Client: How can a binder cover exposed methionine and aromatic side chains while satisfying the charges around them? That is the problem at this site on a DUF4920 domain-containing protein from Bacteroidota.

The target: MKKISTLLLIALFVFSCAGKKEEVKWDESTVVGYYGEKINNENIISVEDMMNQLNESDSIMVKVEGEITATCAMKGCWMNLVLPSGEEMRVTFKDYAFFVPKEGMEGNRAIIEGKVKRSMTDVATLKHYAEDAGKSVEEIAAITEDKNELAFEATGVIILNSEEKSL

The starting minibinder: QSPHRHMSEEKYEMLKRRFDELAEEILERYENGGPIEPRDMDKLFSIIERVEENGANADYFYDELDEFFDRLRELR

The predicted pose of the binder on its target:
């Protein structure tokens, strides 16, 4: 425990002590688009830092990066990301004021800025959603546990090419 | 040949009314300073999904959804 804490302190100290930042130029050719308020690729936090902050606050304002796994096929009104930690996160857009592309974005990376919080949906509510979606009696009966997830309300999104795959 | 319809006209008209009522409730709450809850939006989307899964024409619902977002923009 002390050794892990010391390594973290040393890493943070080294980063601060660098004093100058080798800033990689932002390559606009990697950007599919900007959605919502214009944001940049600076000050993206790790999932570990985000989760640590959420242990101390009900919600936090952050910028994070993940991979798009789904978008709303109707209007692009939400998307799902998988974070580097493997966690999935539902992303909605503040006041539904902007949308992302409805299709073709799965596998693309996204940088998002906004408010994140933990969200719990109880079994009764989950069953109601499944009924509204027309799920079978068997599918509804299989819902037996509350759902805990991360919810992100984004004010700005950058979508990048699915990757700058090996050329 | 026409696509198969799997939804009664009575059910279809009921879904139109439910969609319109829910959309107005969301807009009224927003106009009064309330939030737009993702779960309420999911209810709108679920209606459209049900219409499409049953092979019915969803144009009405997409037009109303476009109008809904236009009205949100005006209230913002």
């Amino acid at each position: 425990m002390k050794k892990i804490s010391t390594l973290l302190l040393i890493a943070l100290f080294v980063f601060s002590c660098a004093g100058k930042k080798e800033e990689v130029k932002w390559d606009e050719s990697t950007v599919v688009g900007y959605y919502g308020e214009k944001i940049n690729n600076e000050n993206i936090i790790s999932v570990e830092d985000m989760m640590n902050q959420l242990n101390e606050s009900d919600s936090i304002m952050v910028k994070v990066e993940g991979e798009i796994t789904a978008t709303c096929a109707m209007k692009g009104c939400w998307m799902n990301l998988v974070l580097p930690s493997g966690e999935e996160m539902r992303v909605t857009f503040k006041d539904y004021a902007f949308f992302v592309p409805k299709e073709g974005m799965e596998g693309n990376r996204a940088i998002i800025e906004g408010k994140v919080k933990r969200s719990m949906t109880d079994v009764a509510t989950l069953k109601h959603y499944a009924e509204d979606a027309g799920k079978s009696v068997e599918e509804i009966a299989a819902i037996t546990e509350d759902k805990n997830e991360l919810a992100f309300e984004a004010t700005g999104v950058i979508i990048l090419n699915s990757e700058e795959k090996s050329l | 040949q026409s696509p198969h319809r799997h939804m009664s006209e009575e059910k279809y008209e009921m879904l139109k009314r439910r969609f319109d009522e829910l959309a107005e409730e969301i807009l009224e709450r927003y106009e009064n300073g309330g939030p737009i809850e993702p779960r309420d939006m999911d209810k709108l989307f679920s209606i459209i999904e049900r219409v499409e899964e049953n092979g019915a024409n969803a144009d009405y619902f997409y037009d109303e959804l476009d109008e809904f977002f236009d009205r949100l923009r005006e209230l913002r």

Consultant: We can compare swaps in the binder by the target residues they touch. All structures and outcomes here are computed, with no experimental test.

Client: Trial 1 is F45Y+E49K+D66H+F69L. Binder F45 rests on target M74, C77 and W78, E49 grazes M74, D66 pairs with K75, and F69 covers K75, C77, Y96 and F99.

Consultant: The predicted loss is large, and no reliable pose emerges. Removing a salt bridge and an aromatic ring together may undermine the grip around K75.

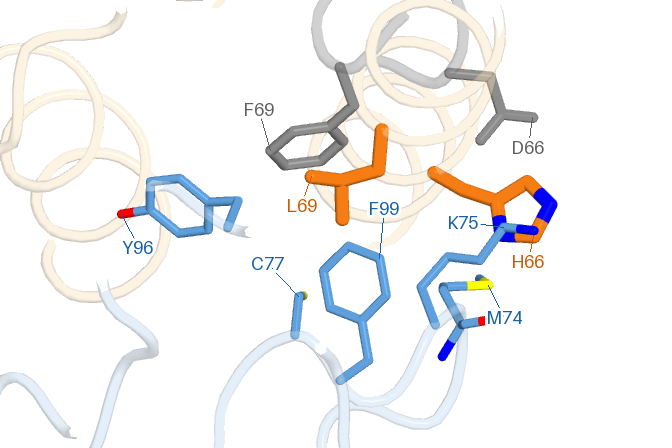
F69L and D66H near target M74, K75, C77, Y96 and F99, with old side chains gray, new ones orange and target residues blue. In every panel, a dashed line is a polar contact in that particular model; the text goes by what most predictions agree on, which may be fewer bonds.

Client: Trial 2 is E21R+R50Y+Y62L. E21 has no steady partner, R50 grazes A133 and G134, and Y62 lies against M74.

Consultant: It comes out behind in the prediction. Y50 gains packing and a hydrogen bond to G134, and L62 still meets M74, but binder L65 leaves K75. The ring at 62 may help seat the third helix.

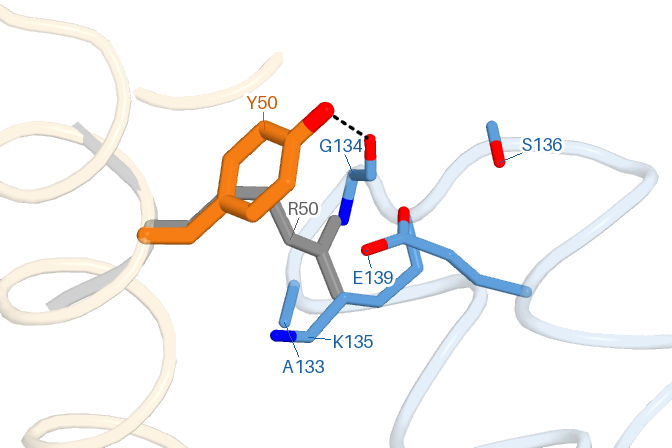
R50Y near target A133, G134 and K135, with the old binder overlaid on the new pose.

Client: And trial 3, I36F+S46E+E49G? Loop residue I36 touches D95 and Y96, while S46 brushes A133 and E49 brushes M74.

Consultant: Predicted affinity decreases sharply. F36 keeps only Y96, and binder P38 leaves T92. Glycine may also destabilize the second helix.

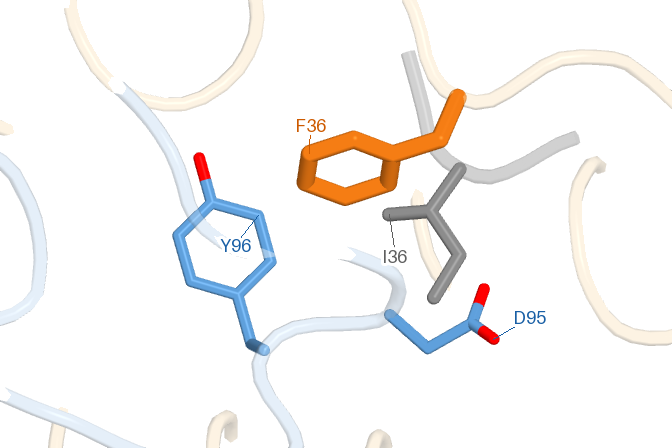
I36F beside target D95 and Y96.

Client: Trial 4 puts M41V+F45L+R50H in that helix, where M41 meets Y96, F45 covers M74, C77 and W78, and R50 skims A133 and G134.

Consultant: This comes out ahead in the prediction and becomes the running best. V41 keeps Y96, L45 keeps M74 and C77, and H50 hydrogen-bonds to the G134 backbone. That bond may help, though no swap is isolated.

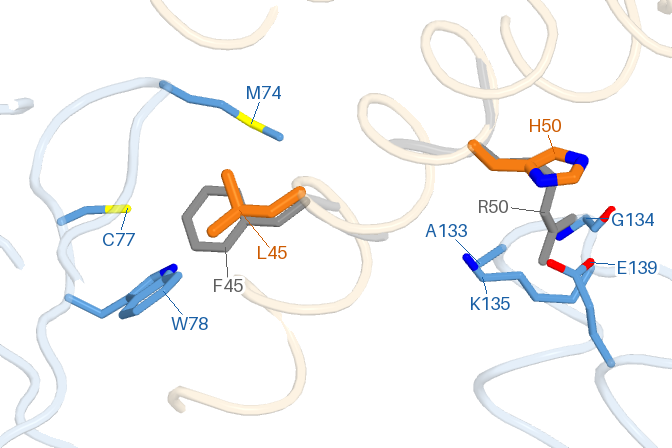
R50H and F45L near target G134, M74, C77 and W78, with the old binder overlaid on the new pose.

Client: Trial 5 is L15F+V41A+D66S. L15 lightly touches target D132 through G134, V41 meets Y96, and D66 pairs with K75.

Consultant: It is far inferior by the score, with no dependable pose. Shortening 41 and 66 probably sacrifices both packing and charge pairing.

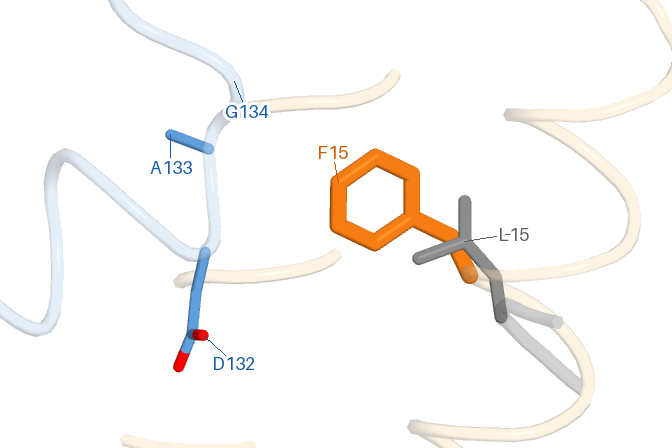
L15F beside target D132, A133 and G134.

Client: What about trial 6, L15H+I36N+K43L+H50E? L15 lies near A133, I36 on D95 and Y96, K43 on Y129, and H50 bonds to G134.

Consultant: A large predicted loss follows. The pose shifts, N36 bonds to target K117 and E153, and E50 only skims G134. The new polar contacts apparently cannot replace the old fit.

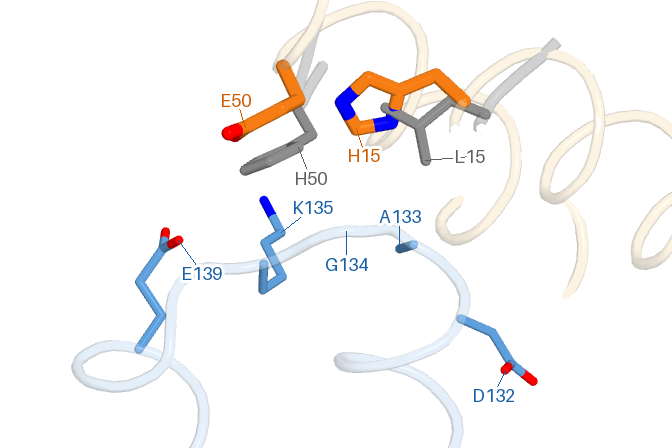
H50E and L15H near target D132, A133, G134 and E139.

Client: Trial 7 is K16Q+I36V+S46I+R76Q. K16 has no steady partner, I36 touches D95 and Y96, S46 brushes A133, and terminal R76 meets A97.

Consultant: Predicted affinity increases, and all these swaps carry forward. V36 keeps Y96, binder I46 and L15 settle against A133, and Q76 bonds to the D95 backbone. Covering alanine's methyl group and satisfying a backbone group could both contribute.

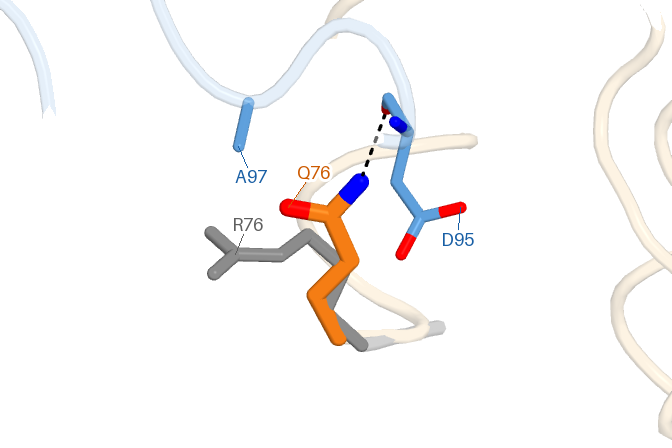
R76Q beside target D95 and A97.

Client: Trial 8 is E37D+K43R+I46L+E52Q. Neither glutamate has a steady contact, K43 rests on Y129, and I46 on A133.

Consultant: It is superior by the score and becomes the running best. R43 keeps Y129 and adds a salt bridge to D132, L46 reaches K135 as well as A133, and binder Y30 bonds to D95. Arginine plausibly suits a spot offering both a ring and an acid.

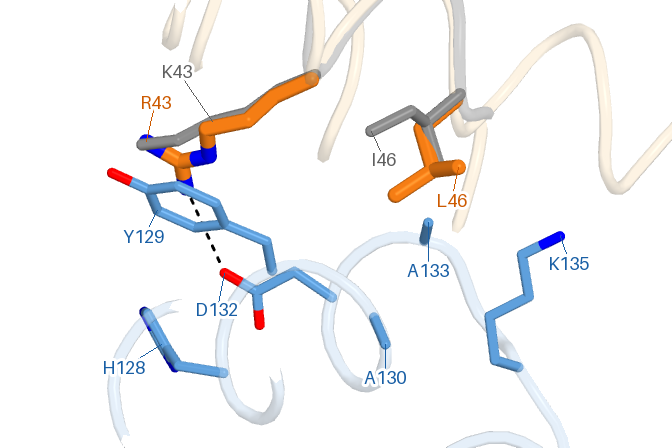
I46L and K43R near target Y129, D132, A133 and K135.

Client: Trial 9 is P38N+R43K+I48L+R73N. P38 touches T92, R43 holds Y129 and D132, I48 meets M74, and binder R73 contacts A97, F99 and the Y96 backbone.

Consultant: Predicted affinity decreases. N38 and L48 keep their partners, but K43 lacks the salt bridge and N73 hardly reaches the target. Positive charge alone seems insufficient at 43.

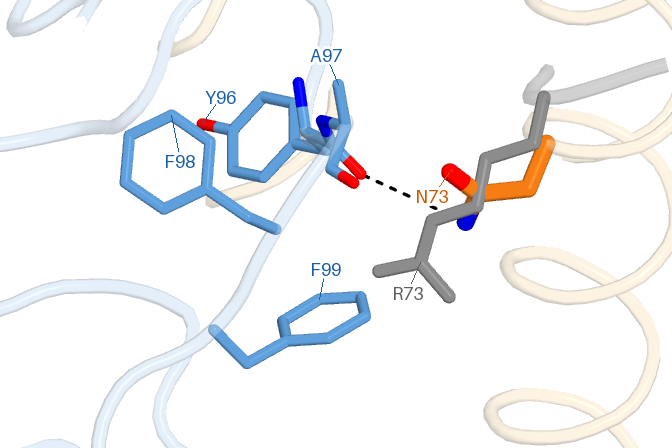
R73N beside target Y96, A97 and F99.

Client: And trial 10, E49K+E53R+Y62W+L72E? E49 grazes M74 and K135, E53 pairs with K135 near E139, Y62 meets M74, and binder L72 meets Y96.

Consultant: It falls far behind in the prediction, without a trustworthy pose. The new positive charges may repel K135, and glutamate is a poor substitute for leucine against a ring.

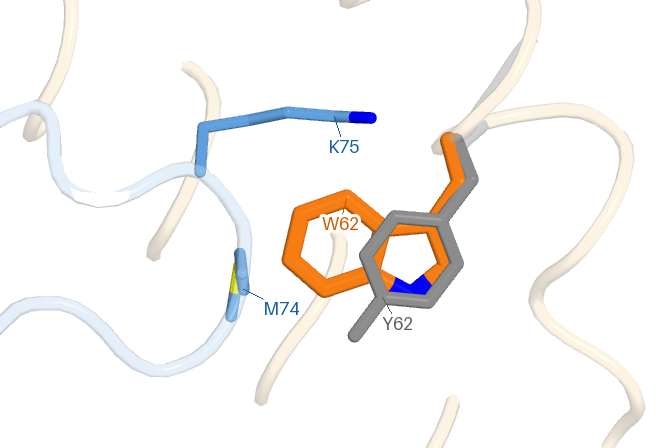
Y62W near target M74 and K75, with the variant overlaid on the earlier pose.

Client: Trial 11 is K11F+L46M+Q52D+D66F. K11 bonds to the G134 backbone, L46 covers A133 and K135, Q52 skims M74, and D66 pairs with K75.

Consultant: The result is a large predicted loss. F11 lies against G134 and F66 against K75 and F99, but such packing probably cannot replace a hydrogen bond and a salt bridge.

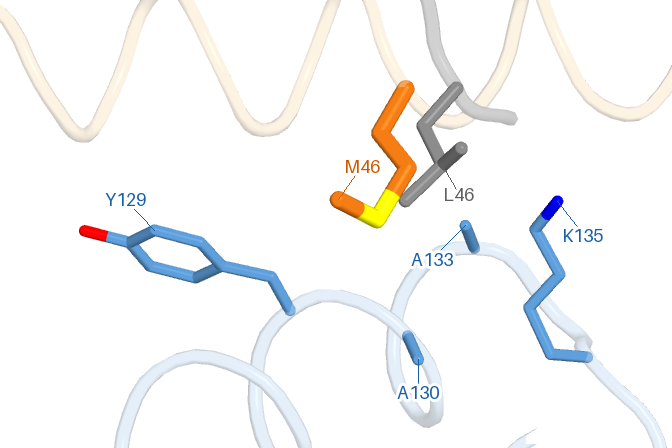
L46M near target Y129, A133 and K135.

Client: Trial 12, R43M+L46V+I48K, changes the residues facing Y129 and D132, A133 and K135, and M74, respectively.

Consultant: It is inferior by the score. M43 packs without a salt bridge, V46 makes only light contact, and binder E53 loses K135. K48 still meets M74, where its charge may be unwelcome.

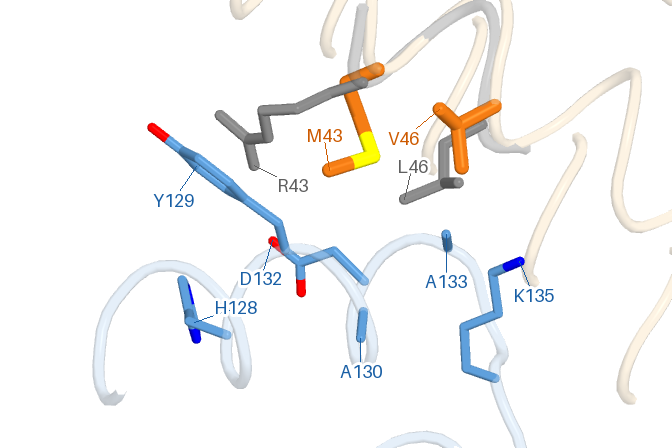
R43M and L46V near target Y129, D132, A133 and K135.

Client: Trial 13 is V36I+R39K+L46S+R73K. V36 meets Y96, R39 bonds to T121, L46 covers A133 and K135, and R73 contacts Y96, A97 and F99.

Consultant: The prediction is essentially level, so the running best stays. I36 adds D95, and K39 bonds to S119, T121 and the M120 backbone, perhaps offsetting thinner contacts at 46 and 73.

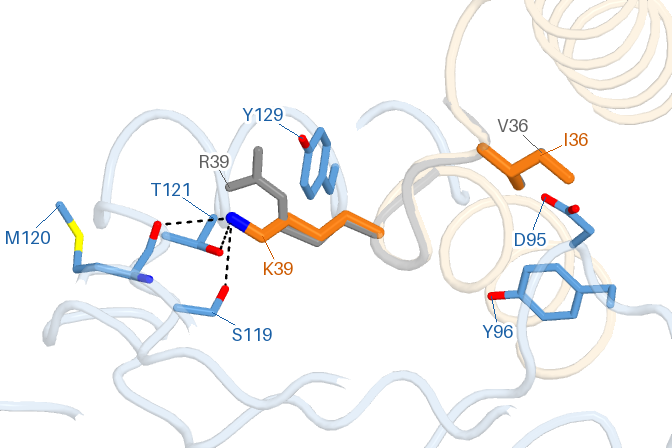
R39K and V36I near target S119, M120, T121, D95 and Y96.

Client: What of trial 14, I47L+Y62H+F69Y? I47 touches A133, Y62 touches M74, and F69 sits among K75, C77, Y96 and F99.

Consultant: Predicted affinity decreases greatly. Those partners all remain, so the direct contacts do not explain it. Elsewhere, binder Y30, L65 and R73 lose contacts, suggesting a subtly altered fit.

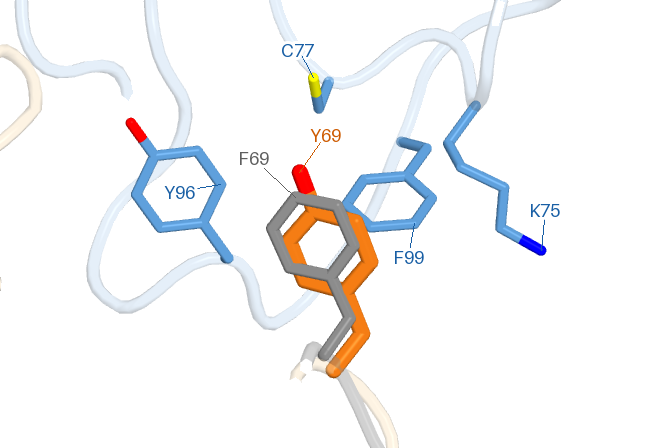
F69Y among target K75, C77, Y96 and F99.

Client: Trial 15 is L46F+E53W+R73V. L46 covers A133 and K135, E53 pairs with K135, and R73 contacts Y96, A97 and F99.

Consultant: It comes out behind in the prediction. F46 spreads over Y129, D132 and A133, W53 finds no steady partner, and V73 scarcely reaches. Binder K11 and L15 lose contact, possibly displaced by the bulkier ring at 46.

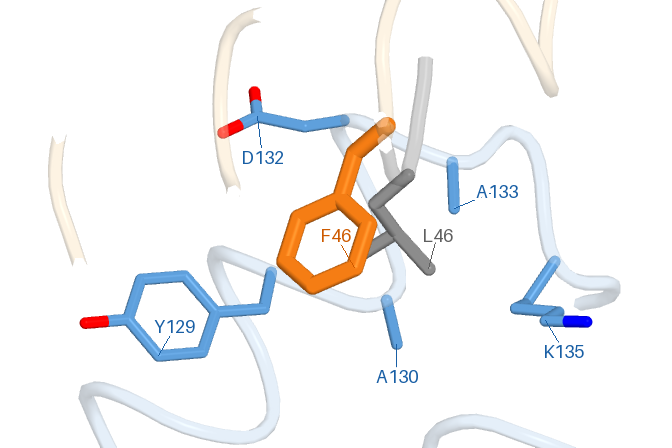
L46F near target Y129, D132 and A133.

Client: Trial 16 is R18I+R39Q+I47R+H50L. R18 bonds to the E131 and D132 backbone, R39 to T121 and H50 to G134, while I47 meets A133.

Consultant: This is a predicted loss. Q39 bonds to T121 and Y129, and R47 pairs with D132, but I18 and L50 give up the backbone bonds, which may matter more.

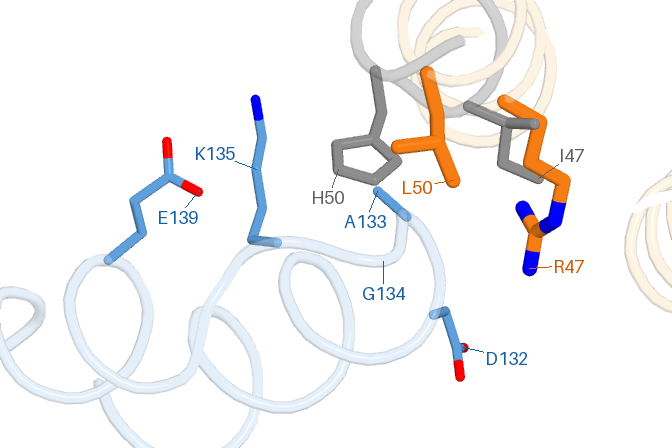
H50L and I47R near target D132, A133 and G134.

Client: And trial 17, L45A+L46Q+D66A? L45 covers target M74 and C77, L46 covers A133 and K135, and D66 pairs with K75.

Consultant: By the score it is far inferior. Each new side chain makes only glancing contact, so lost packing and the missing salt bridge are likely causes.

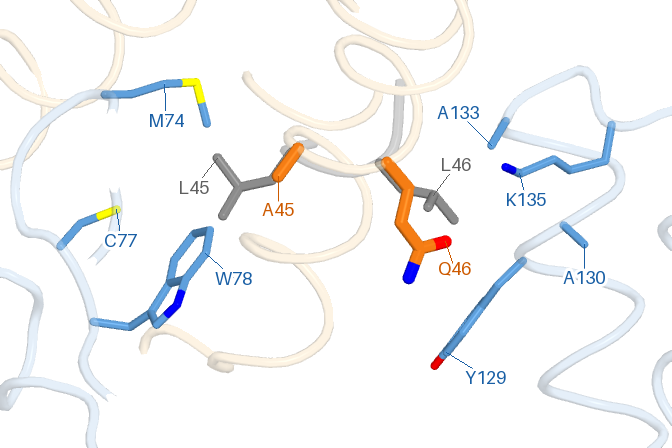
L46Q and L45A near target A133, K135, M74 and C77.

Client: Trial 18 is R18P+D42Q+I48T. R18 bonds to the E131 and D132 backbone, D42 pairs with R90, and I48 meets M74.

Consultant: Predicted affinity decreases. Q42 trades R90 for Y129, T48 keeps M74, and binder P18, K11 and L15 lose their holds. Proline may distort the first helix.

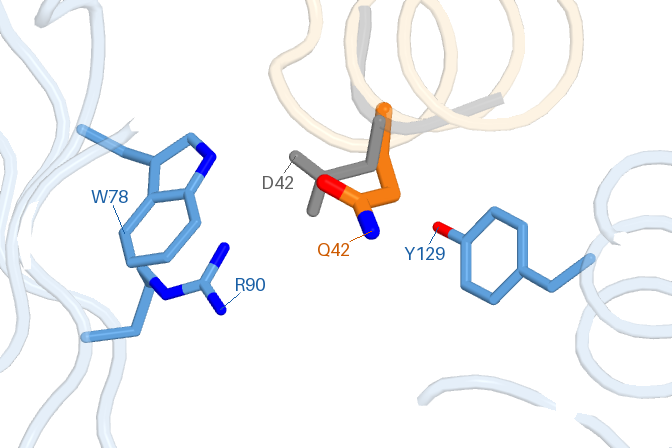
D42Q near target W78, R90 and Y129.

Client: Which design is best overall?

Consultant: That of trial 8, which carries K16Q+I36V+E37D+M41V+K43R+F45L+S46L+R50H+E52Q+R76Q. It comes out far ahead of the start in the prediction, with a confidently modelled interface.

Its sequence: QSPHRHMSEEKYEMLQRRFDELAEEILERYENGGPVDPRDVDRLLLIIEHVQENGANADYFYDELDEFFDRLRELQ

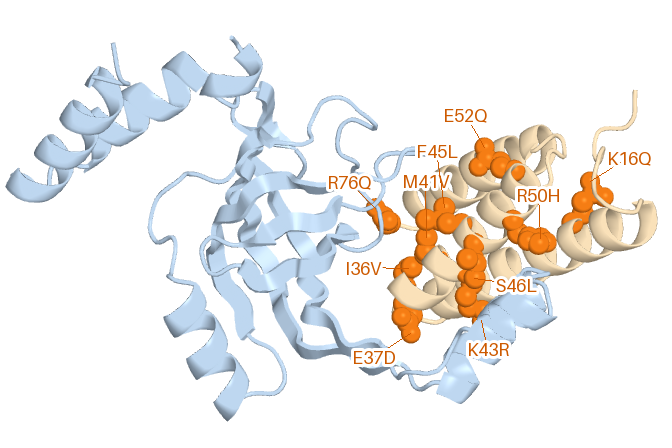
The final complex, with the target pale blue, the binder pale orange and side chains that differ from the start as orange spheres.

Client: So what does this target want?

Consultant: The predictions favor nonpolar packing ringed by matched polar groups, though swaps always come in groups, so individual roles are inferred. Binder L45, I48 and Y62 cover target M74, while binder V36, V41, F69 and L72 surround target Y96. Medium aliphatic side chains at binder 46 and 47 suit target A133.

Around that packing, they favor acids at binder 42, 53 and 66, facing target R90, K135 and K75, and arginine at 43, facing target D132. Binder K11, R18, H50 and Q76 supply hydrogen bonds to the target's backbone. Positions 36, 39, 46 and 73 allow some trading of contacts.

The predictions argue against removing binder D66 or replacing F69 or E49, each of which always accompanies a large loss. They also disfavor changing Y62 or I48, shrinking 41 or 45 to alanine, and putting glycine or proline in the contacting helices.